# Fitting a minibinder to a deaminase surface

How does a small protein grip a surface that is partly oily and partly charged? The site considered here, on a CMP/dCMP-type deaminase domain-containing protein, mixes tyrosines and isoleucines with acidic and basic side chains. A binder has to cover the hydrophobic parts while compensating any polar group it takes away from water.

The target sequence: MITKNKPRIDKVNYYLDIAETVLERCTCLRRKFGAVIVKNDEIISTGYAGAPRGRKNCNELGYCAREKMQIPRGERYEMCRSVHAEQNAIISAARRDLIDSTLYLVGKEAIDDSYVKNANPCILCKRFILNAGIKEVIIRKDKNNYEVINTKTYIDNDESLDEKFGY

The starting design, a 63-residue minibinder: QLGEDDFDYDHPEVREITRRATREALALPIARHGDPGPSYRYPRGEFMDDVLAIMRRLAREAQ

Folding the sequences together gives this model.
């Protein structure tokens, strides 16, 4: 498995595998998200979705607050009690370490462990990502495939000017 | 570059070792200090160093 003569290979699936393992600690009853932030081939921070420190996690409560309040999917995302994986990874690092870094993101459905379709950062997380100076977001589509997003597109496609709710 | 390791990270056996090593590396602070929650920051480089060290051990054990 180890070779000194092999060219250095792309580590995208390696960092996604790590982020996927991080999400195993996520406490959401619906969807589990894990994030890893990498710069210069070094992991800067990790994060998974969960309640703020000091609050009970949703798996301790036994229910999802959004579902109990009957909030439609894709709306009023601020009513979720969890801090998102991206946000937890960002707040765990100094801004100078985040500039020009890559954020690796994986989402899985809690019910059947399938990969979340279109596991893109929400509108709020995109703002955090931009102000952190993160250059790229890489999102796993399945075990071997992923999407690479340049965060310049978050600048160019300002969703806050759209007449839509949610994601 | 060669100082980190020369794993073939796309090899299926290495990917399995990566997952196992990551689980162990995530558990180290919990066993030592209790669960730090969803936003734990490791001292610079320590998490990656732990993952790689555990990967090397698991690779040796698989031989």
């Amino acid at each position: 498995m180890i070779t000194k003569n092999k060219p250095r290979i792309d580590k995208v699936n390696y960092y996604l595998d790590i982020a996927e393992t991080v999400l195993e600690r996520c406490t959401c009853l619906r969807r589990k998200f894990g994030a890893v932030i990498v710069k210069n081939d070094e992991i800067i921070s990790t994060g998974y979705a969960g309640a703020p420190r000091g609050r009970k996690n949703c798996n301790e409560l036994g229910y999802c607050a959004r579902e109990k309040m009957q909030i439609p999917r894709g709306e009023r995302y601020e009513m979720c009690r969890s801090v998102h994986a991206e946000q937890n990874a960002i707040i765990s690092a100094a801004r100078r370490d985040l500039i020009d870094s890559t954020l690796y993101l994986v989402g899985k459905e809690a019910i059947d462990d399938s990969y979340v379709k279109n596991a893109n950062p929400c509108i709020l997380c995109k703002r955090f990502i931009l102000n952190a100076g993160i250059k790229e977001v890489i999102i796993r589509k399945d075990k071997n495939n992923y999407e690479v997003i340049n965060t310049k597109t978050y600048i160019d496609n300002d969703e806050s000017l759209d007449e839509k709710f949610g994601y | 570059q060669l100082g980190e390791d020369d794993f073939d990270y796309d090899h299926p056996e290495v990917r399995e070792i990566t997952r196992r090593a990551t689980r162990e590396a995530l558990a180290l602070p919990i066993a030592r200090h209790g669960d730090p929650g969803p936003s734990y920051r490791y001292p610079r480089g320590e998490f990656m160093d732990d993952v790689l060290a555990i990967m090397r051990r698991l690779a040796r054990e698989a031989q």

All structures and changes in binding described here are computed predictions, not measurements. A script chooses the mutations, and each variant is compared with its parent, the best design up to that point.

## Glu4Leu

According to the prediction, Glu4Leu leaves the binder about as good at holding the target as before. Glu4, in the binder's opening loop, has no steady partner, whereas leucine lies against target Lys11, Tyr14 and Asp41. The extra contact brings no clear benefit, and the starting design remains the parent.

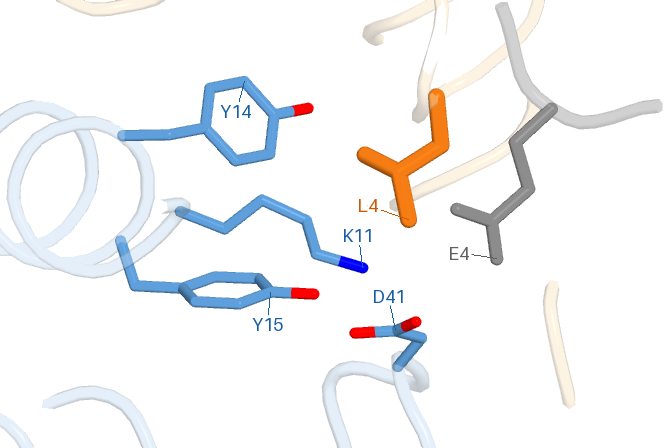
Glu4Leu near target Lys11, Tyr14, Tyr15 and Asp41, with the old binder overlaid on the new pose (old side chain gray, new orange, target blue). The close-ups each come from a single predicted structure, whose polar contacts are dashed; the discussion ignores those that don't recur across predictions.

## Tyr9Phe + Arg15Tyr + Arg44Gln

Tyr9Phe + Arg15Tyr + Arg44Gln underperforms the parent in predicted binding. Binder position 9 trades target Lys11 and Tyr14 for Ile9. In the binder's first helix, Tyr15 replaces arginine's salt bridge to target Asp17 with a hydrogen bond, while loop residue Gln44 gives up salt bridges to target Glu42 and Asp97. Lost charge pairing may matter, but the whole pose shifts too. The set is dropped.

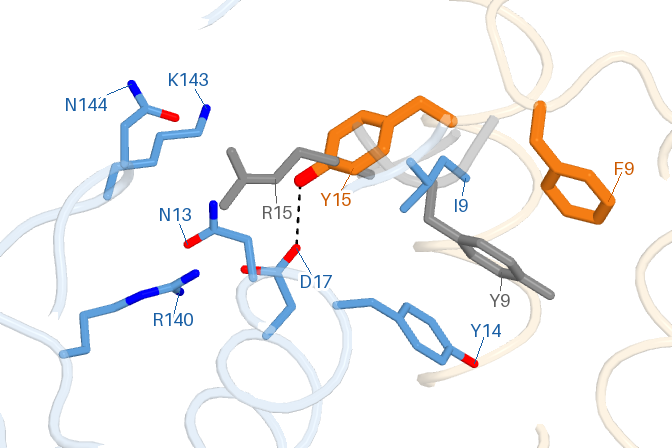
Arg15Tyr and Tyr9Phe with target Ile9, Tyr14, Asp17 and nearby residues.

## Arg15Ala + Ser39Asn

Against the parent, Arg15Ala + Ser39Asn ranks lower for predicted binding and is set aside. The parent's Arg15 bonds to target Asp17, Lys143 and Asn144, and its Ser39, in the loop between the helices, nestles against target Asn88 and Ile91. Alanine cannot make arginine's side-chain bonds, and asparagine may crowd the loop. The variant cannot be placed reliably on the target, however, so both explanations are tentative.

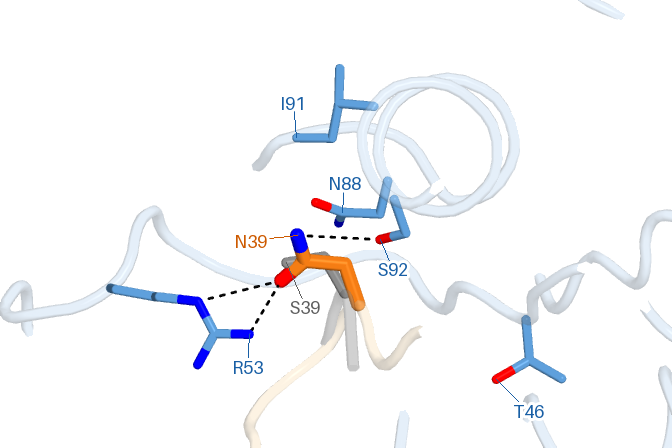
Ser39Asn with target Thr46, Arg53, Asn88, Ile91 and Ser92.

## His11Asn + Thr18Val

Modelled engagement of the target by His11Asn + Thr18Val stays about the same. Binder Asn11 hydrogen-bonds to the backbone of target Met1, where histidine had no lasting contact. Binder Val18 keeps threonine's contact with target Tyr14 but loses Ile18. Gains and losses may cancel, and the parent stays.

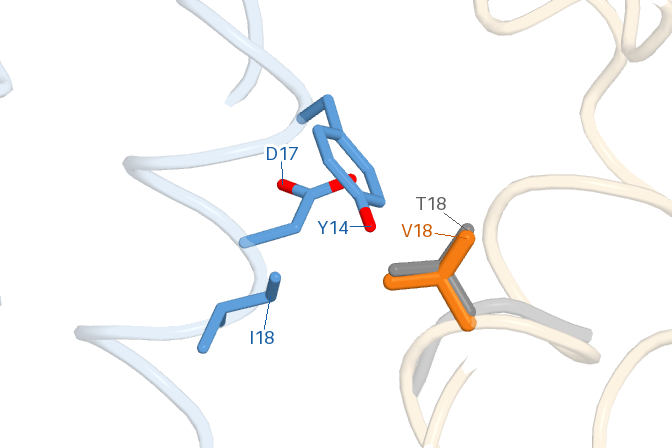
Thr18Val with target Tyr14, Asp17 and Ile18.

## Ser39Ala + Tyr40Met + Met48Gln

Ser39Ala + Tyr40Met + Met48Gln is predicted to make the binder better at holding the target. Binder Ala39 loses serine's side-chain bond to target Arg53 but still fits against Asn88 and Ile91. Where binder Tyr40 only grazed the surface, Met40 uses its backbone to hydrogen-bond with target Ser92 and the backbone of Thr46.

In the binder's second helix, Gln48 keeps methionine's contact with target Ile43 and adds hydrogen bonds to Tyr15 and the Asp41 backbone. A better-seated loop and newly paired polar groups could both contribute. This variant becomes the parent.

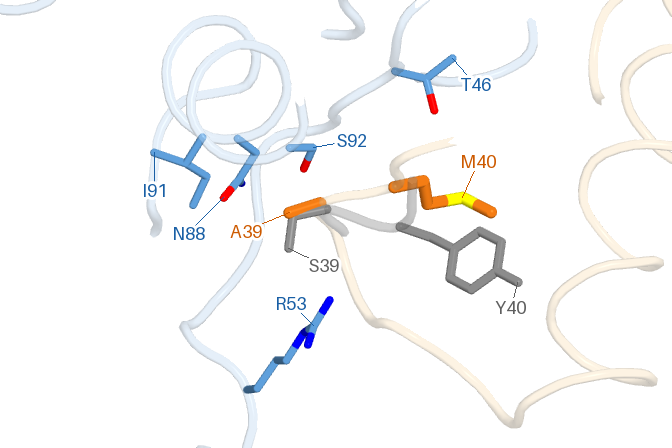
Ser39Ala and Tyr40Met with target Thr46, Arg53, Asn88, Ile91 and Ser92.

## Phe7Tyr + Asp35Trp + Phe47Ser

Phe7Tyr + Asp35Trp + Phe47Ser falls far short of the parent in computed binding. Binder position 7 has little contact either way. Binder Trp35 rests on target Arg53 at the cost of aspartate's salt bridge to Arg25, and binder Ser47 loses phenylalanine's packing against target Ile43. Removing both a charge pair and a hydrophobic anchor plausibly explains the drop, and the set is discarded.

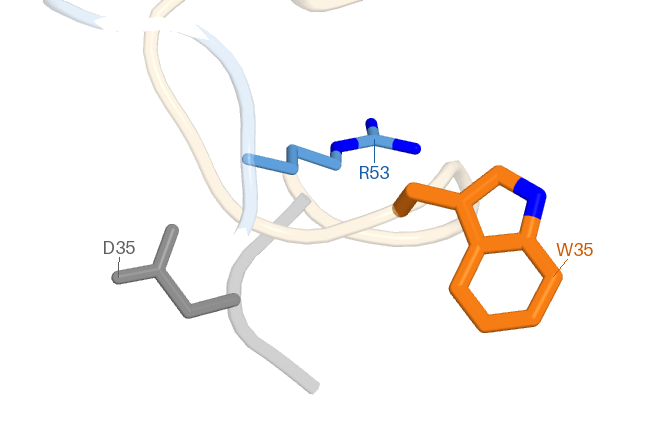
Asp35Trp beside target Arg53, with the old binder overlaid on the new pose.

## Ala39Leu + Met40Gln + Gln48Phe

Compared with the parent, Ala39Leu + Met40Gln + Gln48Phe ranks far lower for predicted binding. Binder Leu39 still touches target Arg53 but loses the backbone hydrogen bond to it, while binder Gln40 preserves the backbone pairing with target Thr46. Binder Phe48 merely brushes target Tyr14, forfeiting glutamine's bonds to Tyr15 and Asp41. Bulk at 39 and 48 may disrupt the polar fit. None is kept.

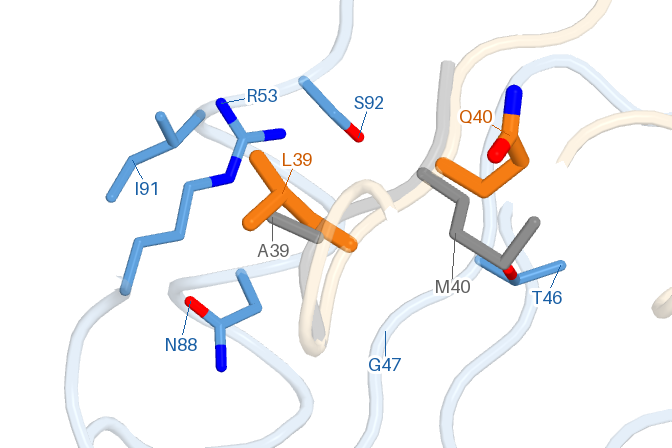
Ala39Leu and Met40Gln with target Thr46, Arg53, Asn88, Ser92 and neighbours.

## Gln48Val

With Gln48Val, predicted engagement of the target weakens. Valine touches target Glu42 and Ile43, but its short, nonpolar side chain cannot reproduce the hydrogen bonds to Tyr15 and Asp41. Because this mutation comes alone, it suggests more directly that glutamine's reach and polar tip are useful. The binder keeps Gln48.

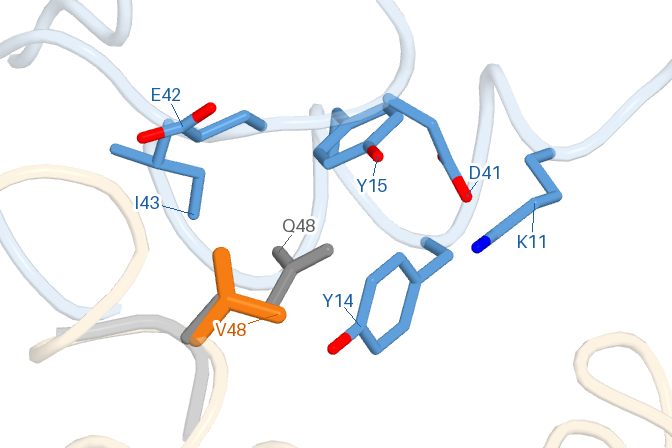
Gln48Val with target Tyr15, Asp41, Glu42, Ile43 and neighbours.

## Phe7His + Arg44Asp

According to the prediction, Phe7His + Arg44Asp makes the binder far worse at holding the target. Binder position 7 remains marginal. At binder position 44, the salt bridge to target Glu42 disappears and a negative charge now sits near that acid. Charge reversal is the likelier cause, though it is not tested alone. The parent stands.

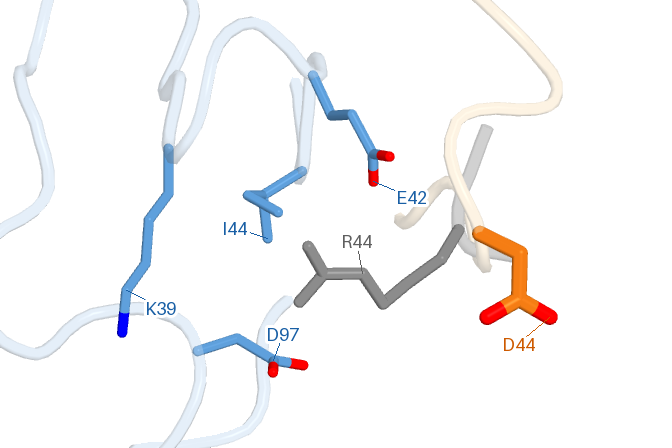
Arg44Asp with target Lys39, Glu42, Ile44 and Asp97.

## Thr18Val

Thr18Val outperforms the parent in modelled binding and is carried forward. Both side chains lie against target Tyr14, but valine swaps a hydroxyl for a methyl group, which may suit the aromatic ring better. Binder Glu4 also picks up contacts with target Lys11 and Tyr14. The same mutation made no clear difference alongside His11Asn in the starting design, so its value seems to depend on context.

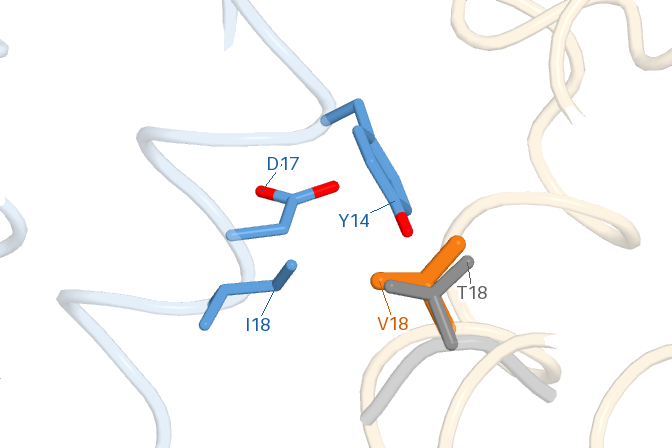
Thr18Val beside target Tyr14, Asp17 and Ile18.

## Leu26Phe

Set against the parent, Leu26Phe ranks lower for predicted binding. Leu26, in the binder's first helix, contacts target Thr21, Val22 and Arg25. Phenylalanine loses Thr21 and a backbone hydrogen bond to Arg25, while binder Phe47 parts from target Ile18. The rigid ring may nudge the helices out of place, and leucine stays.

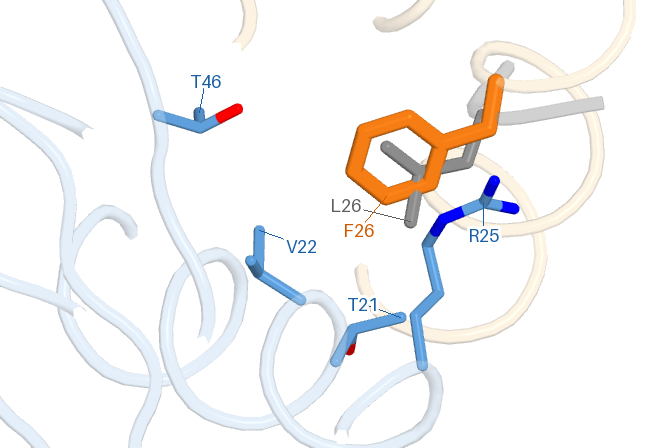
Leu26Phe with target Thr21, Val22, Arg25 and Thr46.

## Pro38Gln

Computed engagement of the target wanes with Pro38Gln. Binder Pro38 sits against target Tyr48, Gly50 and Asn88 and pairs backbone to backbone with Tyr48. Glutamine retains the packing and hydrogen-bonds to the backbone of target Ala51, but the Tyr48 pairing goes. Proline, whose ring probably helps shape this loop, is retained.

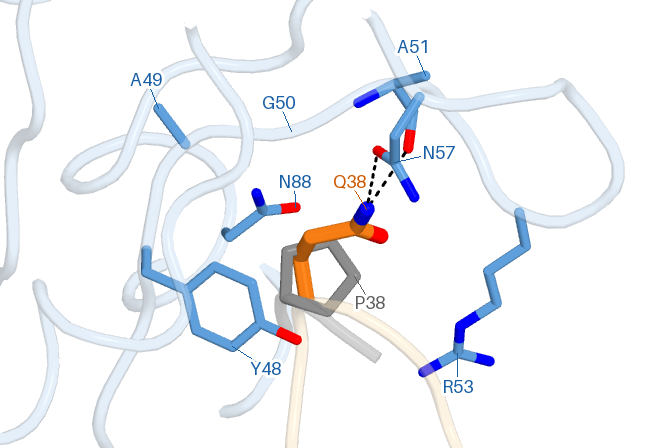
Pro38Gln with target Tyr48, Gly50, Ala51, Asn88 and neighbours.

## Glu4Leu + Val51Ile

Glu4Leu + Val51Ile is predicted to improve the binder's hold, and both mutations enter the parent. Binder Leu4 gives up a salt bridge to target Lys11 but stays against Tyr14 and removes a negative charge near Asp41. In the binder's second helix, Val51 only skimmed target Tyr14, whereas the larger isoleucine reaches target Ile18. Glu4Leu alone was neutral earlier, which hints at Ile51, but the background has changed since then.

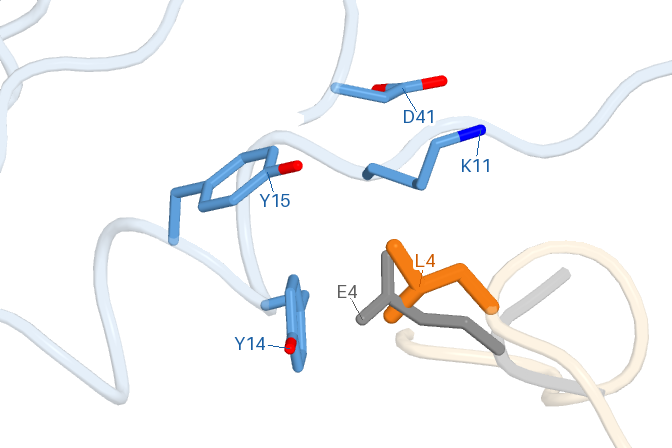
Glu4Leu with target Lys11, Tyr14, Tyr15 and Asp41.

## Asp5Ser + Met55Glu

Asp5Ser + Met55Glu trails the parent by a wide margin in predicted binding. Binder Ser5 loses aspartate's salt bridge to target Lys11. Binder Glu55 replaces methionine's packing against target Tyr14 with a hydrogen bond, which may not repay the cost of bringing a charge to a hydrophobic patch. Either change could be responsible, and neither is kept.

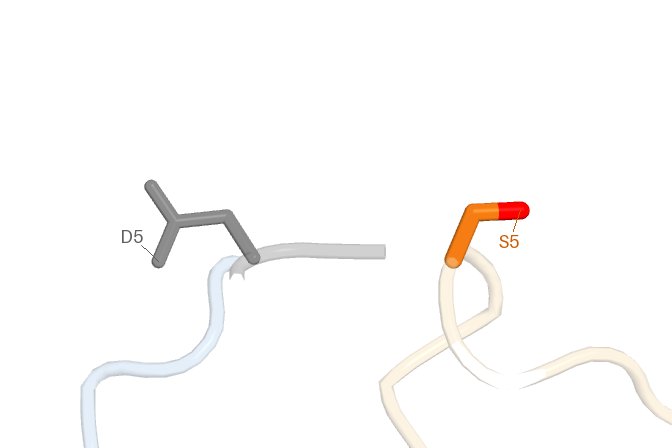
Asp5Ser with the old binder overlaid on the new pose and no target residue near enough to draw.

## Arg15His + Arg56Gln

Benchmarked against the parent, Arg15His + Arg56Gln ranks about equally for predicted binding. Binder His15 stays against target Asn13 and Lys143 and hydrogen-bonds to Asp17 in place of the salt bridge. Binder position 56 has no steady partner in either form. Arginine therefore appears replaceable at 15, at least in this setting. The parent is unchanged.

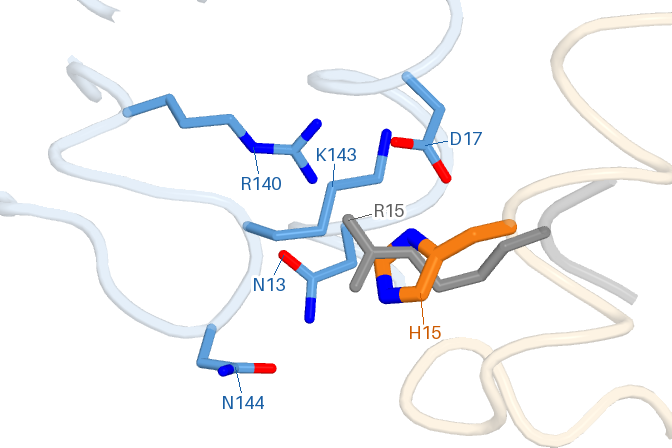
Arg15His with target Asn13, Asp17, Arg140, Lys143 and Asn144.

## His11Asn + Arg20Glu

With His11Asn + Arg20Glu, modelled engagement holds roughly steady. Histidine and asparagine both hydrogen-bond to the backbone of target Met1. Binder position 20 makes no lasting target contact, which probably explains why it tolerates charge reversal. The pair is not adopted.

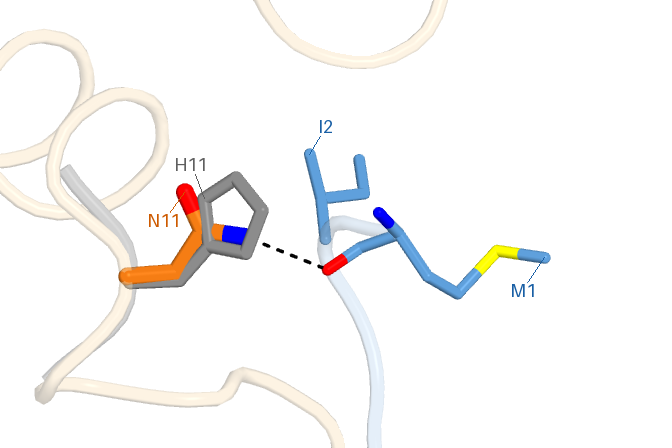
His11Asn with target Met1 and Ile2.

## Leu2Tyr + Pro38Val + Ala39Ser

According to the prediction, Leu2Tyr + Pro38Val + Ala39Ser loosens the binder's hold. Binder Tyr2 loses leucine's contact with target Thr3. Binder Val38 keeps the backbone pairing with target Tyr48, and binder Ser39 adds hydrogen bonds to target Arg53, Asn88 and Ser92. Meanwhile, the second helix loses some packing against target Tyr14 and Ile18. That loss, or the missing proline ring, may outweigh the new bonds, and the set is dropped.

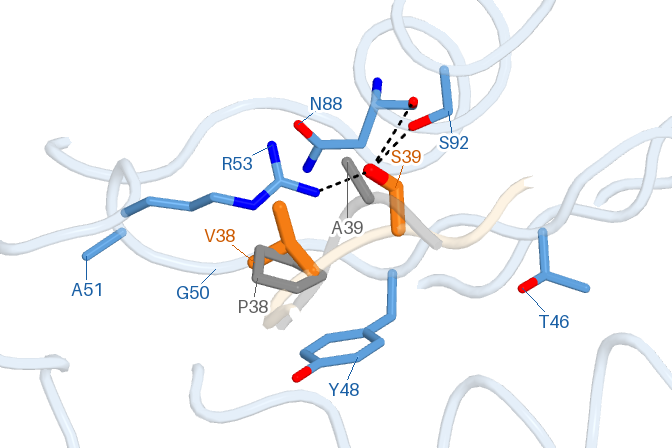
Pro38Val and Ala39Ser with target Tyr48, Arg53, Asn88, Ser92 and neighbours.

## Asp10Asn + Pro29Gln

Asp10Asn + Pro29Gln surpasses the parent in predicted binding and replaces it. Binder position 10 hydrogen-bonds to target Asn13 before and after, and binder position 29 has no steady partner, so the contacts do not explain the gain. One possibility is that removing a proline steadies the first helix.

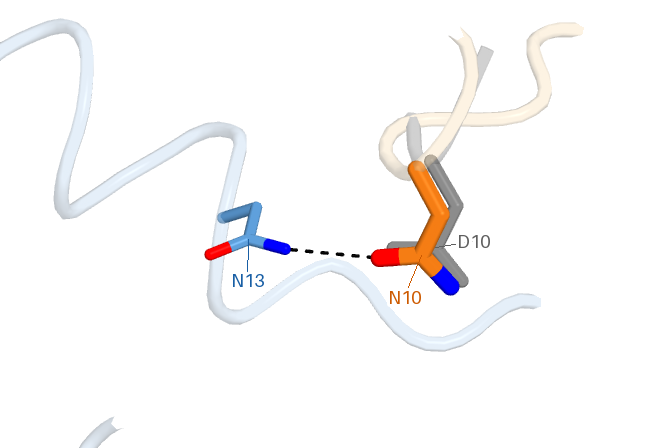
Asp10Asn with target Asn13.

## The resulting design

The best design overall carries Glu4Leu + Asp10Asn + Thr18Val + Pro29Gln + Ser39Ala + Tyr40Met + Met48Gln + Val51Ile. It ranks far above the starting design for predicted binding, and its interface is modelled with confidence.

Its sequence: QLGLDDFDYNHPEVREIVRRATREALALQIARHGDPGPAMRYPRGEFQDDILAIMRRLAREAQ

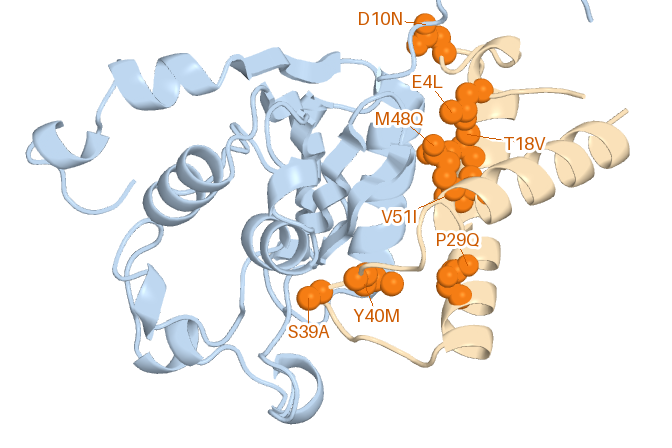
The final complex, with the target pale blue, the binder pale orange and side chains that differ from the start as orange spheres.

## What this target wants

The predictions favor hydrophobic cover over target Tyr14, Ile18 and Ile43, supplied by binder Leu4, Tyr9, Val18, Phe47, Ile51 and Met55. At the edge of that patch, binder position 48 does best with glutamine, which can both pack and hydrogen-bond. Against target Val22, binder position 26 prefers leucine to phenylalanine.

In the binder's central loop, they favor proline at 38, a small alanine at 39 and methionine at 40, a combination that lets the backbone bond to target Thr46, Tyr48 and Ser92. They also favor complementary charges, with binder Asp5 facing target Lys11 and binder Asp35 facing target Arg25, while either arginine or histidine at 15 can partner target Asp17.

The changes to avoid are bulk at binder position 39, an acid at 44 or 55, a small polar residue at 47 and a nonpolar replacement at 48. Most of these were tested in combination, so the clearest predicted preferences are those from single mutations: valine at 18, leucine at 26, proline at 38 and glutamine at 48.